Designing a minibinder for a Flavobacterium DUF4406 protein

The target is a DUF4406 domain-containing protein from Flavobacterium, possibly one domain of it: MKKKLYIAGKVTGLPQEDVSQKFAYAAKFFEQKGFAPVNPIQVVDNVNATWQEAMKKCIAALMECDAVFVLPDALQSKGAKLELKLARKMGIPAFESGWLLCKHFEK

The binder is a 72-residue minibinder that starts as: MDLSFLSRRSRRLFRAAERRAARKARRRGRASGDDAELFLFDLYFKLRRADSEKNSREEDRIYRRFARAVRA

This is the structural model for those sequences.
């Protein structure tokens, strides 16, 4: 079974093309490594969603994941920080390094 | 890979990092090359964050940490 990886990162305050490419690139990288990435941009799939609507969908998706990959800009985002706090409380490990994440699942 | 989302300076740093990783892979074997791919992946996103913050000193610091990690 492929491990599901939630990708946490900054969305608001950045150009849409930048955001879309950033998440897609990270997702593709982990897919090629044999994971099942969860891309929040695709989960929300609505450019007009309110912050609350988006967060509800993202939190629901996060609860089904085996781990979180933390993009460096996630710590500058209220939404991503909330997701990381929830992951910690739910026992979902979070990794700020792709190397550490891959090592965690190698065994 | 598409480096167009990196600043010109970060692109230059990333290409230098690619060359350093390739040299280590030739010297130390494939297992070291696989680790370098993961380090390059992490480097890409760290540079991208530093670019968005317009922090060139952080870009240099990020590259130096990468070089140290790949050296091991």
């Amino acid at each position: 079974m492929k491990k599901k990886l939630y990708i946490a990162g900054k969305v608001t305050g950045l150009p849409q093309e930048d955001v879309s490419q950033k998440f897609a690139y990270a997702a593709k990288f982990f897919e090629q490594k044999g994971f099942a990435p969860v891309n929040p941009i695709q989960v929300v799939d609505n450019v007009n969603a309110t912050w609350q609507e988006a967060m509800k969908k993202c939190i629901a998706a996060l609860m089904e994941c085996d781990a979180v990959f933390v993009l460096p800009d996630a710590l500058q985002s209220k939404g991503a920080k909330l997701e990381l706090k929830l992951a910690r409380k739910m026992g979902i490990p979070a990794f700020e390094s792709g190397w550490l994440l891959c090592k965690h699942f190698e065994k | 890979m598409d480096l167009s989302f990196l600043s010109r300076r970060s692109r230059r740093l990333f290409r230098a990092a690619e060359r350093r990783a390739a040299r280590k892979a030739r010297r130390r074997g494939r297992a070291s090359g696989d680790d370098a791919e993961l380090f390059l992946f992490d480097l890409y996103f760290k540079l991208r964050r530093a670019d968005s913050e317009k922090n060139s000193r952080e870009e240099d610091r990020i590259y130096r940490r990468f070089a140290r990690a790949v050296r091991a």

The site on the target combines aromatic residues (Y25, F29, F30, F69, W99), charged helix residues (D18, K22, K33, K103) and loop residues (P72, D73, Q76, S97). The binder meets it mainly with its second helix. All complexes here are modeled, and the binding outcomes drawn from them are predictions, not measurements.

Problem: What do M1L, F45E and K46L do together? In the binder, M1 touches target Y25, F45 lies against K22, Y25, A26, L71 and P72, and K46 touches P72.

Solution: Predicted binding is far weaker, and the model cannot place the binder reliably. Burying a charge at 45 may be costly, though the three substitutions are not separated.

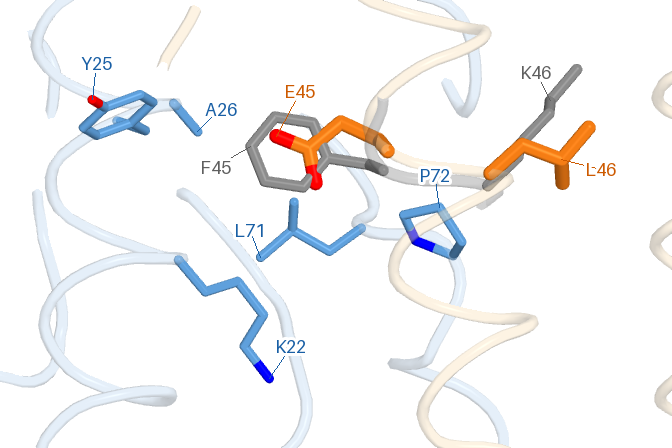
F45E and K46L near target Y25, L71 and P72, with old side chains gray, new ones orange and target residues blue. The close-ups each come from a single predicted structure, whose polar contacts are dashed; the text counts only contacts that most of the models share.

Problem: Binder E37 rests on target F29 and forms a salt bridge with K33. How does E37F fare?

Solution: Computed binding goes down sharply, leaving no dependable bound arrangement. Phenylalanine cannot pair with lysine's charge, which probably matters here.

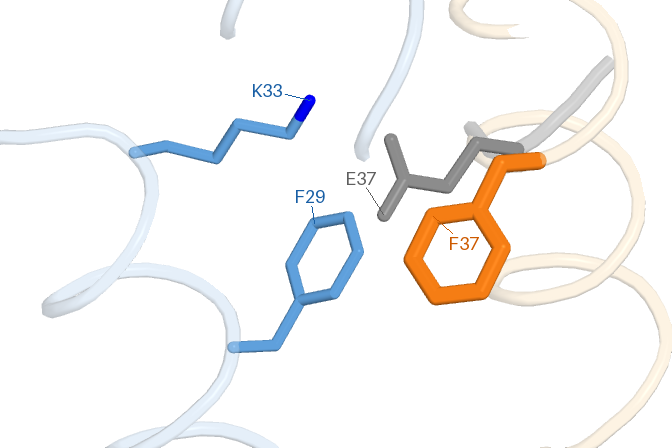
E37F beside target F29 and K33.

Problem: What about L38W, R48Y and R49L? Binder L38 touches target F29, W99 and C102. R48 forms a salt bridge with D18, hydrogen-bonds to Q21 and touches K22, while R49 meets P72 and D73.

Solution: This variant is expected to be a weaker binder. W38 reaches more of the target and L49 keeps the old neighbors, but Y48 only grazes D18 and K22. Losing arginine's polar bonds may outweigh the added packing.

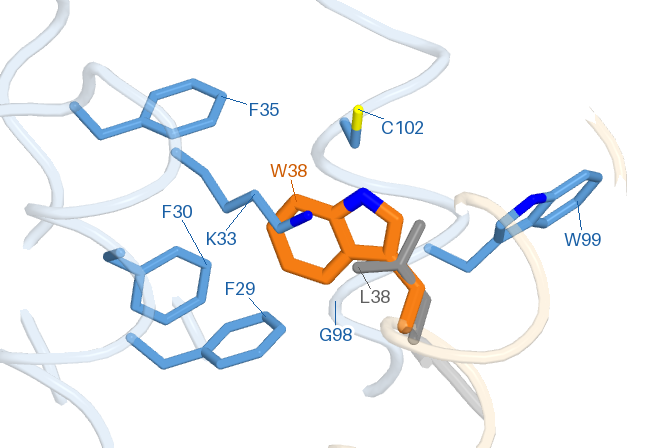
L38W among target F29, F30, K33, W99 and C102.

Problem: Binder R49 lies against target P72 and D73, and R65, in the third helix, has no lasting target contact. What follows from R49Y with R65E?

Solution: Predicted binding is stronger, and this variant becomes the running best. Y49 keeps both neighbors and hydrogen-bonds to D73, while E65 stays off the interface. A ring plausibly suits the proline surface, but neither substitution is tested alone.

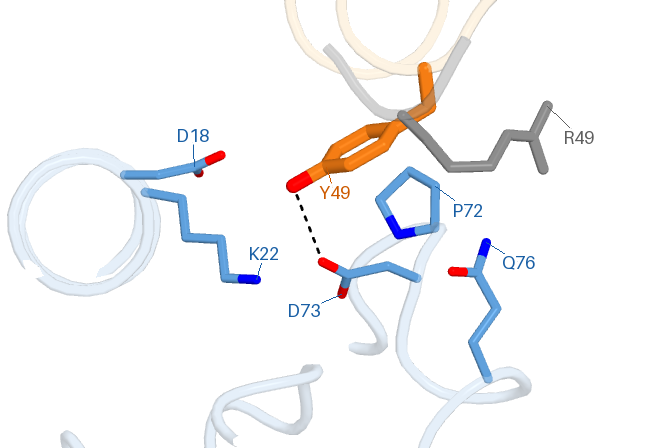
R49Y near target P72, D73 and Q76.

Problem: Binder F39 sits against target W99. What does F39H change?

Solution: It brings a predicted gain and is carried forward. H39 still touches W99, and binder Y49 trades its hydrogen bond to target D73 for one to Q76. A smaller, polar ring may suit this spot, though the contacts give no clear explanation.

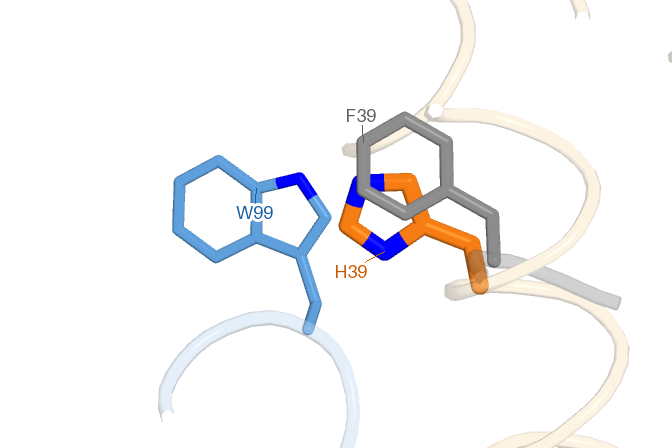
F39H beside target W99.

Problem: Binder F5, in a loop, touches target E17, D18 and Q21. How does F5Y compare?

Solution: Computed binding is about the same, so the running best stands. Y5 touches D18 and Q21, and its hydroxyl appears to add little.

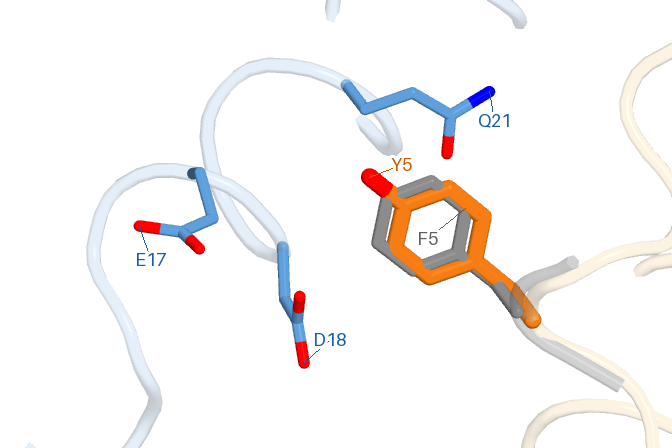
F5Y near target E17, D18 and Q21.

Problem: What happens with F45A, where the binder's ring spans target K22, Y25, A26, L71 and P72?

Solution: Predicted binding is essentially unchanged, and F45 stays. A45 reaches only P72, so the ring seems dispensable despite its many neighbors.

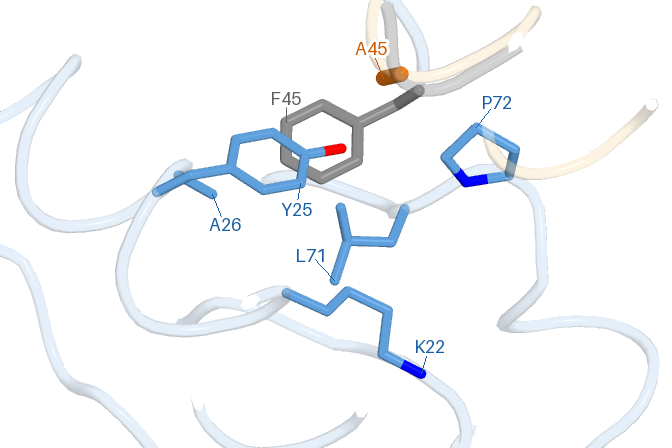
F45A among target K22, Y25, A26, L71 and P72.

Problem: Binder F41 nestles among target Y25, A26, F29, F30, F69 and G98. What is the effect of F41Y?

Solution: The result is a predicted loss. Y41 retains only Y25 and F29, suggesting that this nonpolar pocket has neither room nor a partner for a hydroxyl.

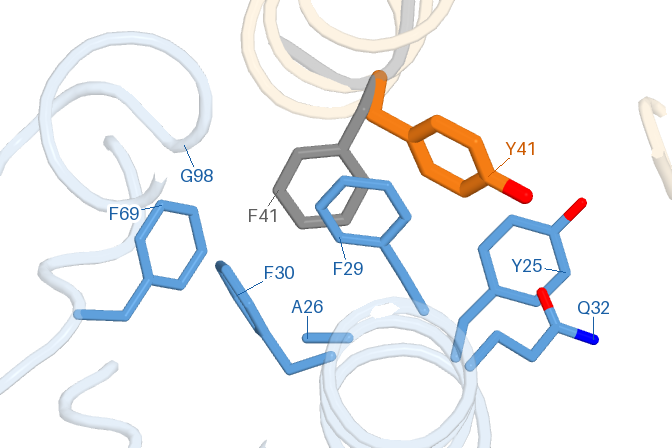
F41Y among target Y25, F29, F30 and F69.

Problem: How do F5M, F45L and K46L fare? Binder F5 meets target E17, D18 and Q21, F45 covers the patch around Y25 and L71, and K46 brushes P72.

Solution: Computed binding holds roughly level, and the variant is set aside. M5 touches D18 and Q21, L45 meets Y25, F69, L71 and P72, and L46 rests on P72. Tolerance of these leucines hints that glutamate at 45 drove the earlier loss, although M1L remains untested alone.

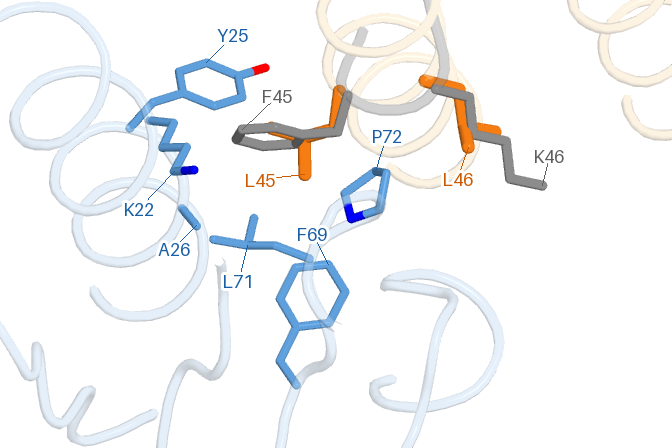
F45L and K46L near target Y25, F69, L71 and P72.

Problem: What does E37L do to the binder glutamate that touches target F29 and pairs with K33?

Solution: Predicted binding is much weaker. L37 scarcely reaches F29, the salt bridge is gone, and binder F5 loses its contacts. Since phenylalanine also brings a large predicted loss, the charge is probably what counts.

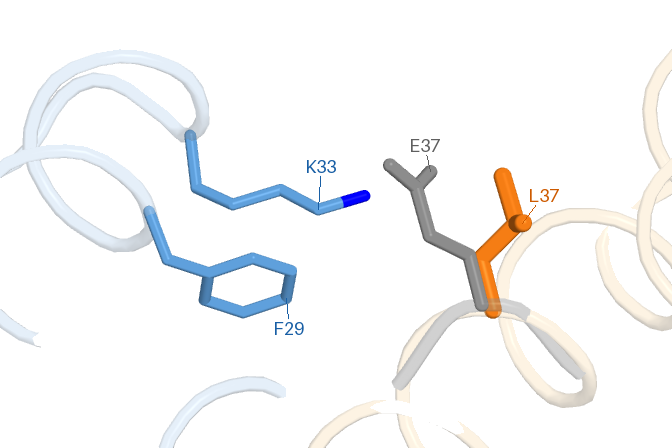
E37L beside target F29 and K33.

Problem: What comes of M1P, F5Y and K46R? Binder M1 touches target Y25, F5 meets E17, D18 and Q21, and K46 brushes P72.

Solution: Computed binding goes up, and all three enter the running best. P1 keeps Y25, Y5 keeps D18 and Q21, and R46 skims P72, E96 and S97. F5Y alone is neutral, so the other two or the combination may be responsible, but the contacts do not show how.

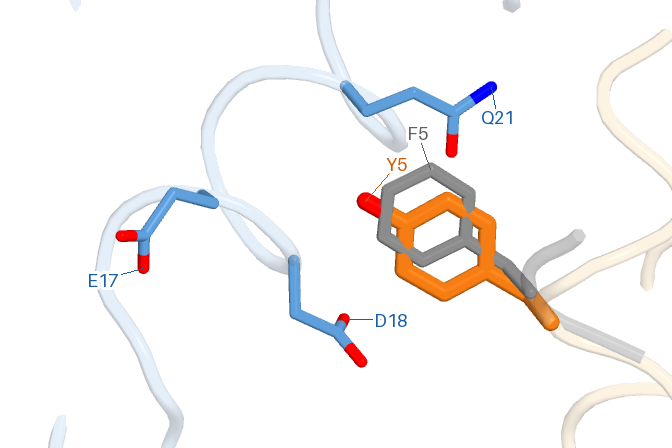
F5Y near target E17, D18 and Q21.

Problem: Binder F41 occupies the pocket lined by target Y25, F29, F30 and F69. How does F41W compare?

Solution: The predicted loss is large. W41 keeps most neighbors but loses G98, while binder P1 and Y5 lose their target contacts. The bulkier ring probably shifts how the binder sits.

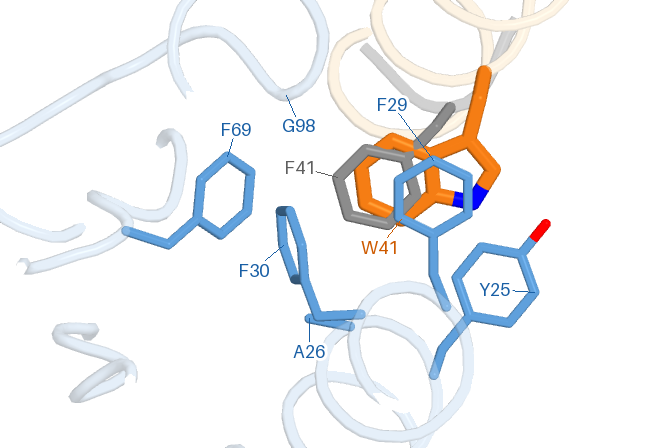
F41W among target Y25, A26, F29, F30, F69 and G98.

Problem: What if D35N and E37Q accompany F41W? Binder D35 and E37 form salt bridges with target K103 and K33, respectively, and F41 fills the aromatic pocket.

Solution: This is expected to be a far weaker binder. N35 hydrogen-bonds to W99, Q37 makes no lasting contact, and W41 loses Y25 and A26. Both salt bridges vanish, but F41W alone gives a large predicted loss, so their share is unknown.

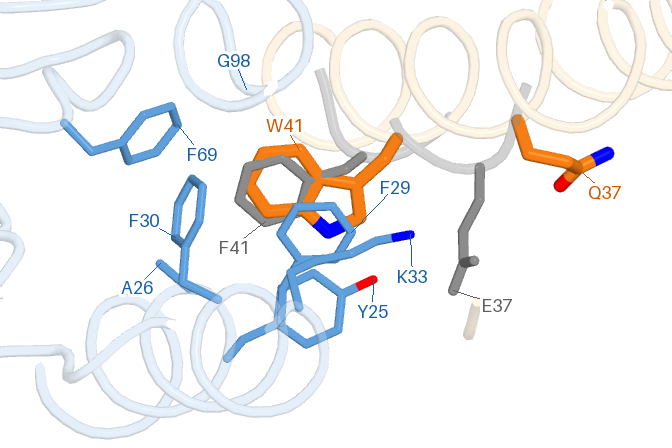
F41W and E37Q near target F29, F30, K33 and F69.

Problem: Binder H39 now hydrogen-bonds to target W99, and D42 to S97 and the backbone of G98 and W99. What do H39M and D42N do?

Solution: Computed binding goes down steeply. M39 has no steady partner, and N42 only skims P72 and E96. Aspartate likely accepts hydrogen bonds from backbone NH groups better than asparagine does, though either substitution could be responsible.

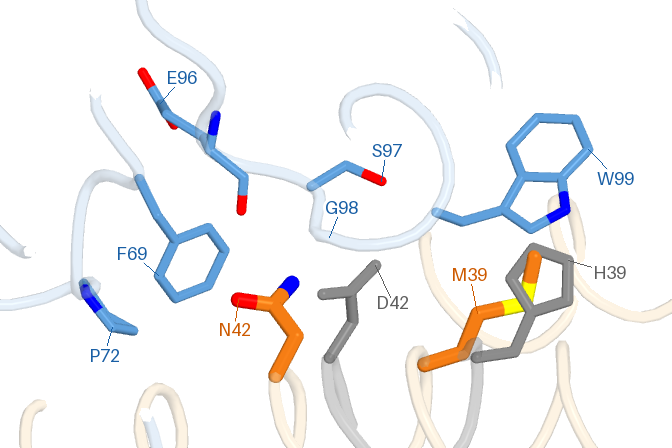
D42N and H39M near target S97, G98 and W99.

Problem: Binder E53 hydrogen-bonds to target Q76. What is the outcome of E53Q?

Solution: Predicted binding is stronger, and Q53 joins the running best. The hydrogen bond remains, so the contacts do not explain the gain. Removing a negative charge near the loop carrying target D73 may help.

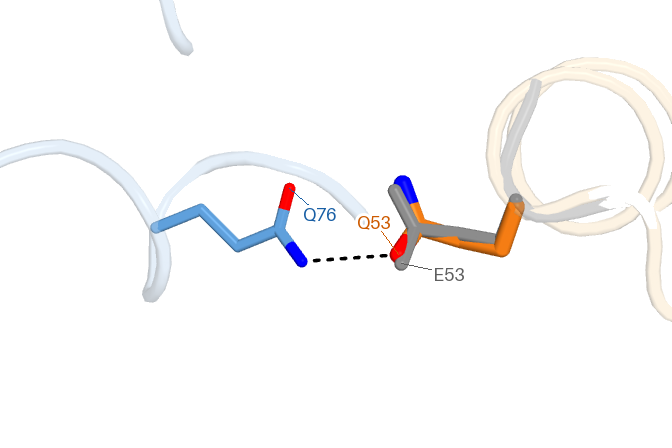
E53Q beside target Q76.

Problem: Binder L38 lies against target F29, W99 and C102. How does L38M fare?

Solution: There is no clear predicted change, and L38 stays. M38 touches the same residues, so either nonpolar side chain seems adequate.

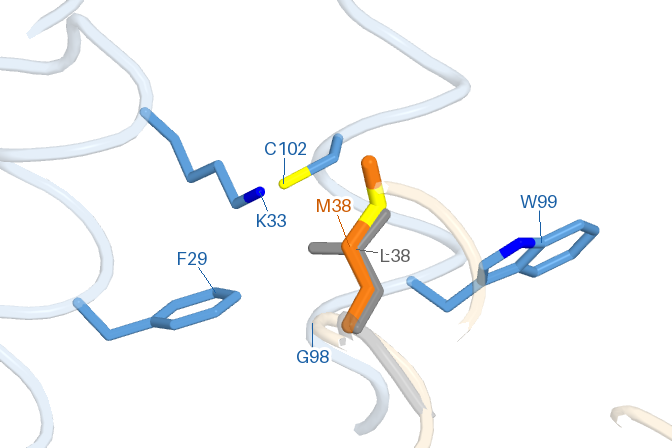
L38M near target F29, W99 and C102.

The best design overall carries M1P, F5Y, F39H, K46R, R49Y, E53Q and R65E, and is expected to be a far stronger binder than the start: PDLSYLSRRSRRLFRAAERRAARKARRRGRASGDDAELHLFDLYFRLRYADSQKNSREEDRIYREFARAVRA

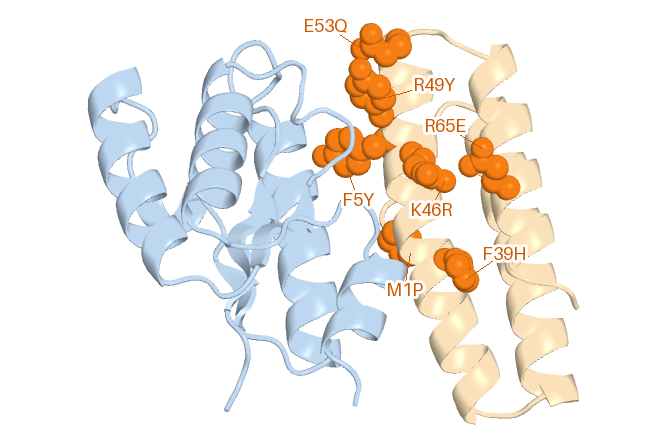
The final complex, with the target pale blue, the binder pale orange and the side chains that differ from the start as orange spheres.

The predictions favor phenylalanine at binder position 41, in the pocket of target Y25, F29, F30 and F69, and glutamate at 37, paired with target K33. Avoid larger rings at 41 and nonpolar residues at 37. They also favor histidine at 39 against target W99, glutamine at 53 facing Q76, and leucine or methionine at 38.

With less certainty, since these positions change only alongside others, they favor aspartate at 42 for target S97 to W99, arginine at 48 for D18 and Q21, and tyrosine at 49 over P72. Binder position 45 accepts small or large nonpolar side chains, but a negative charge there is probably best avoided.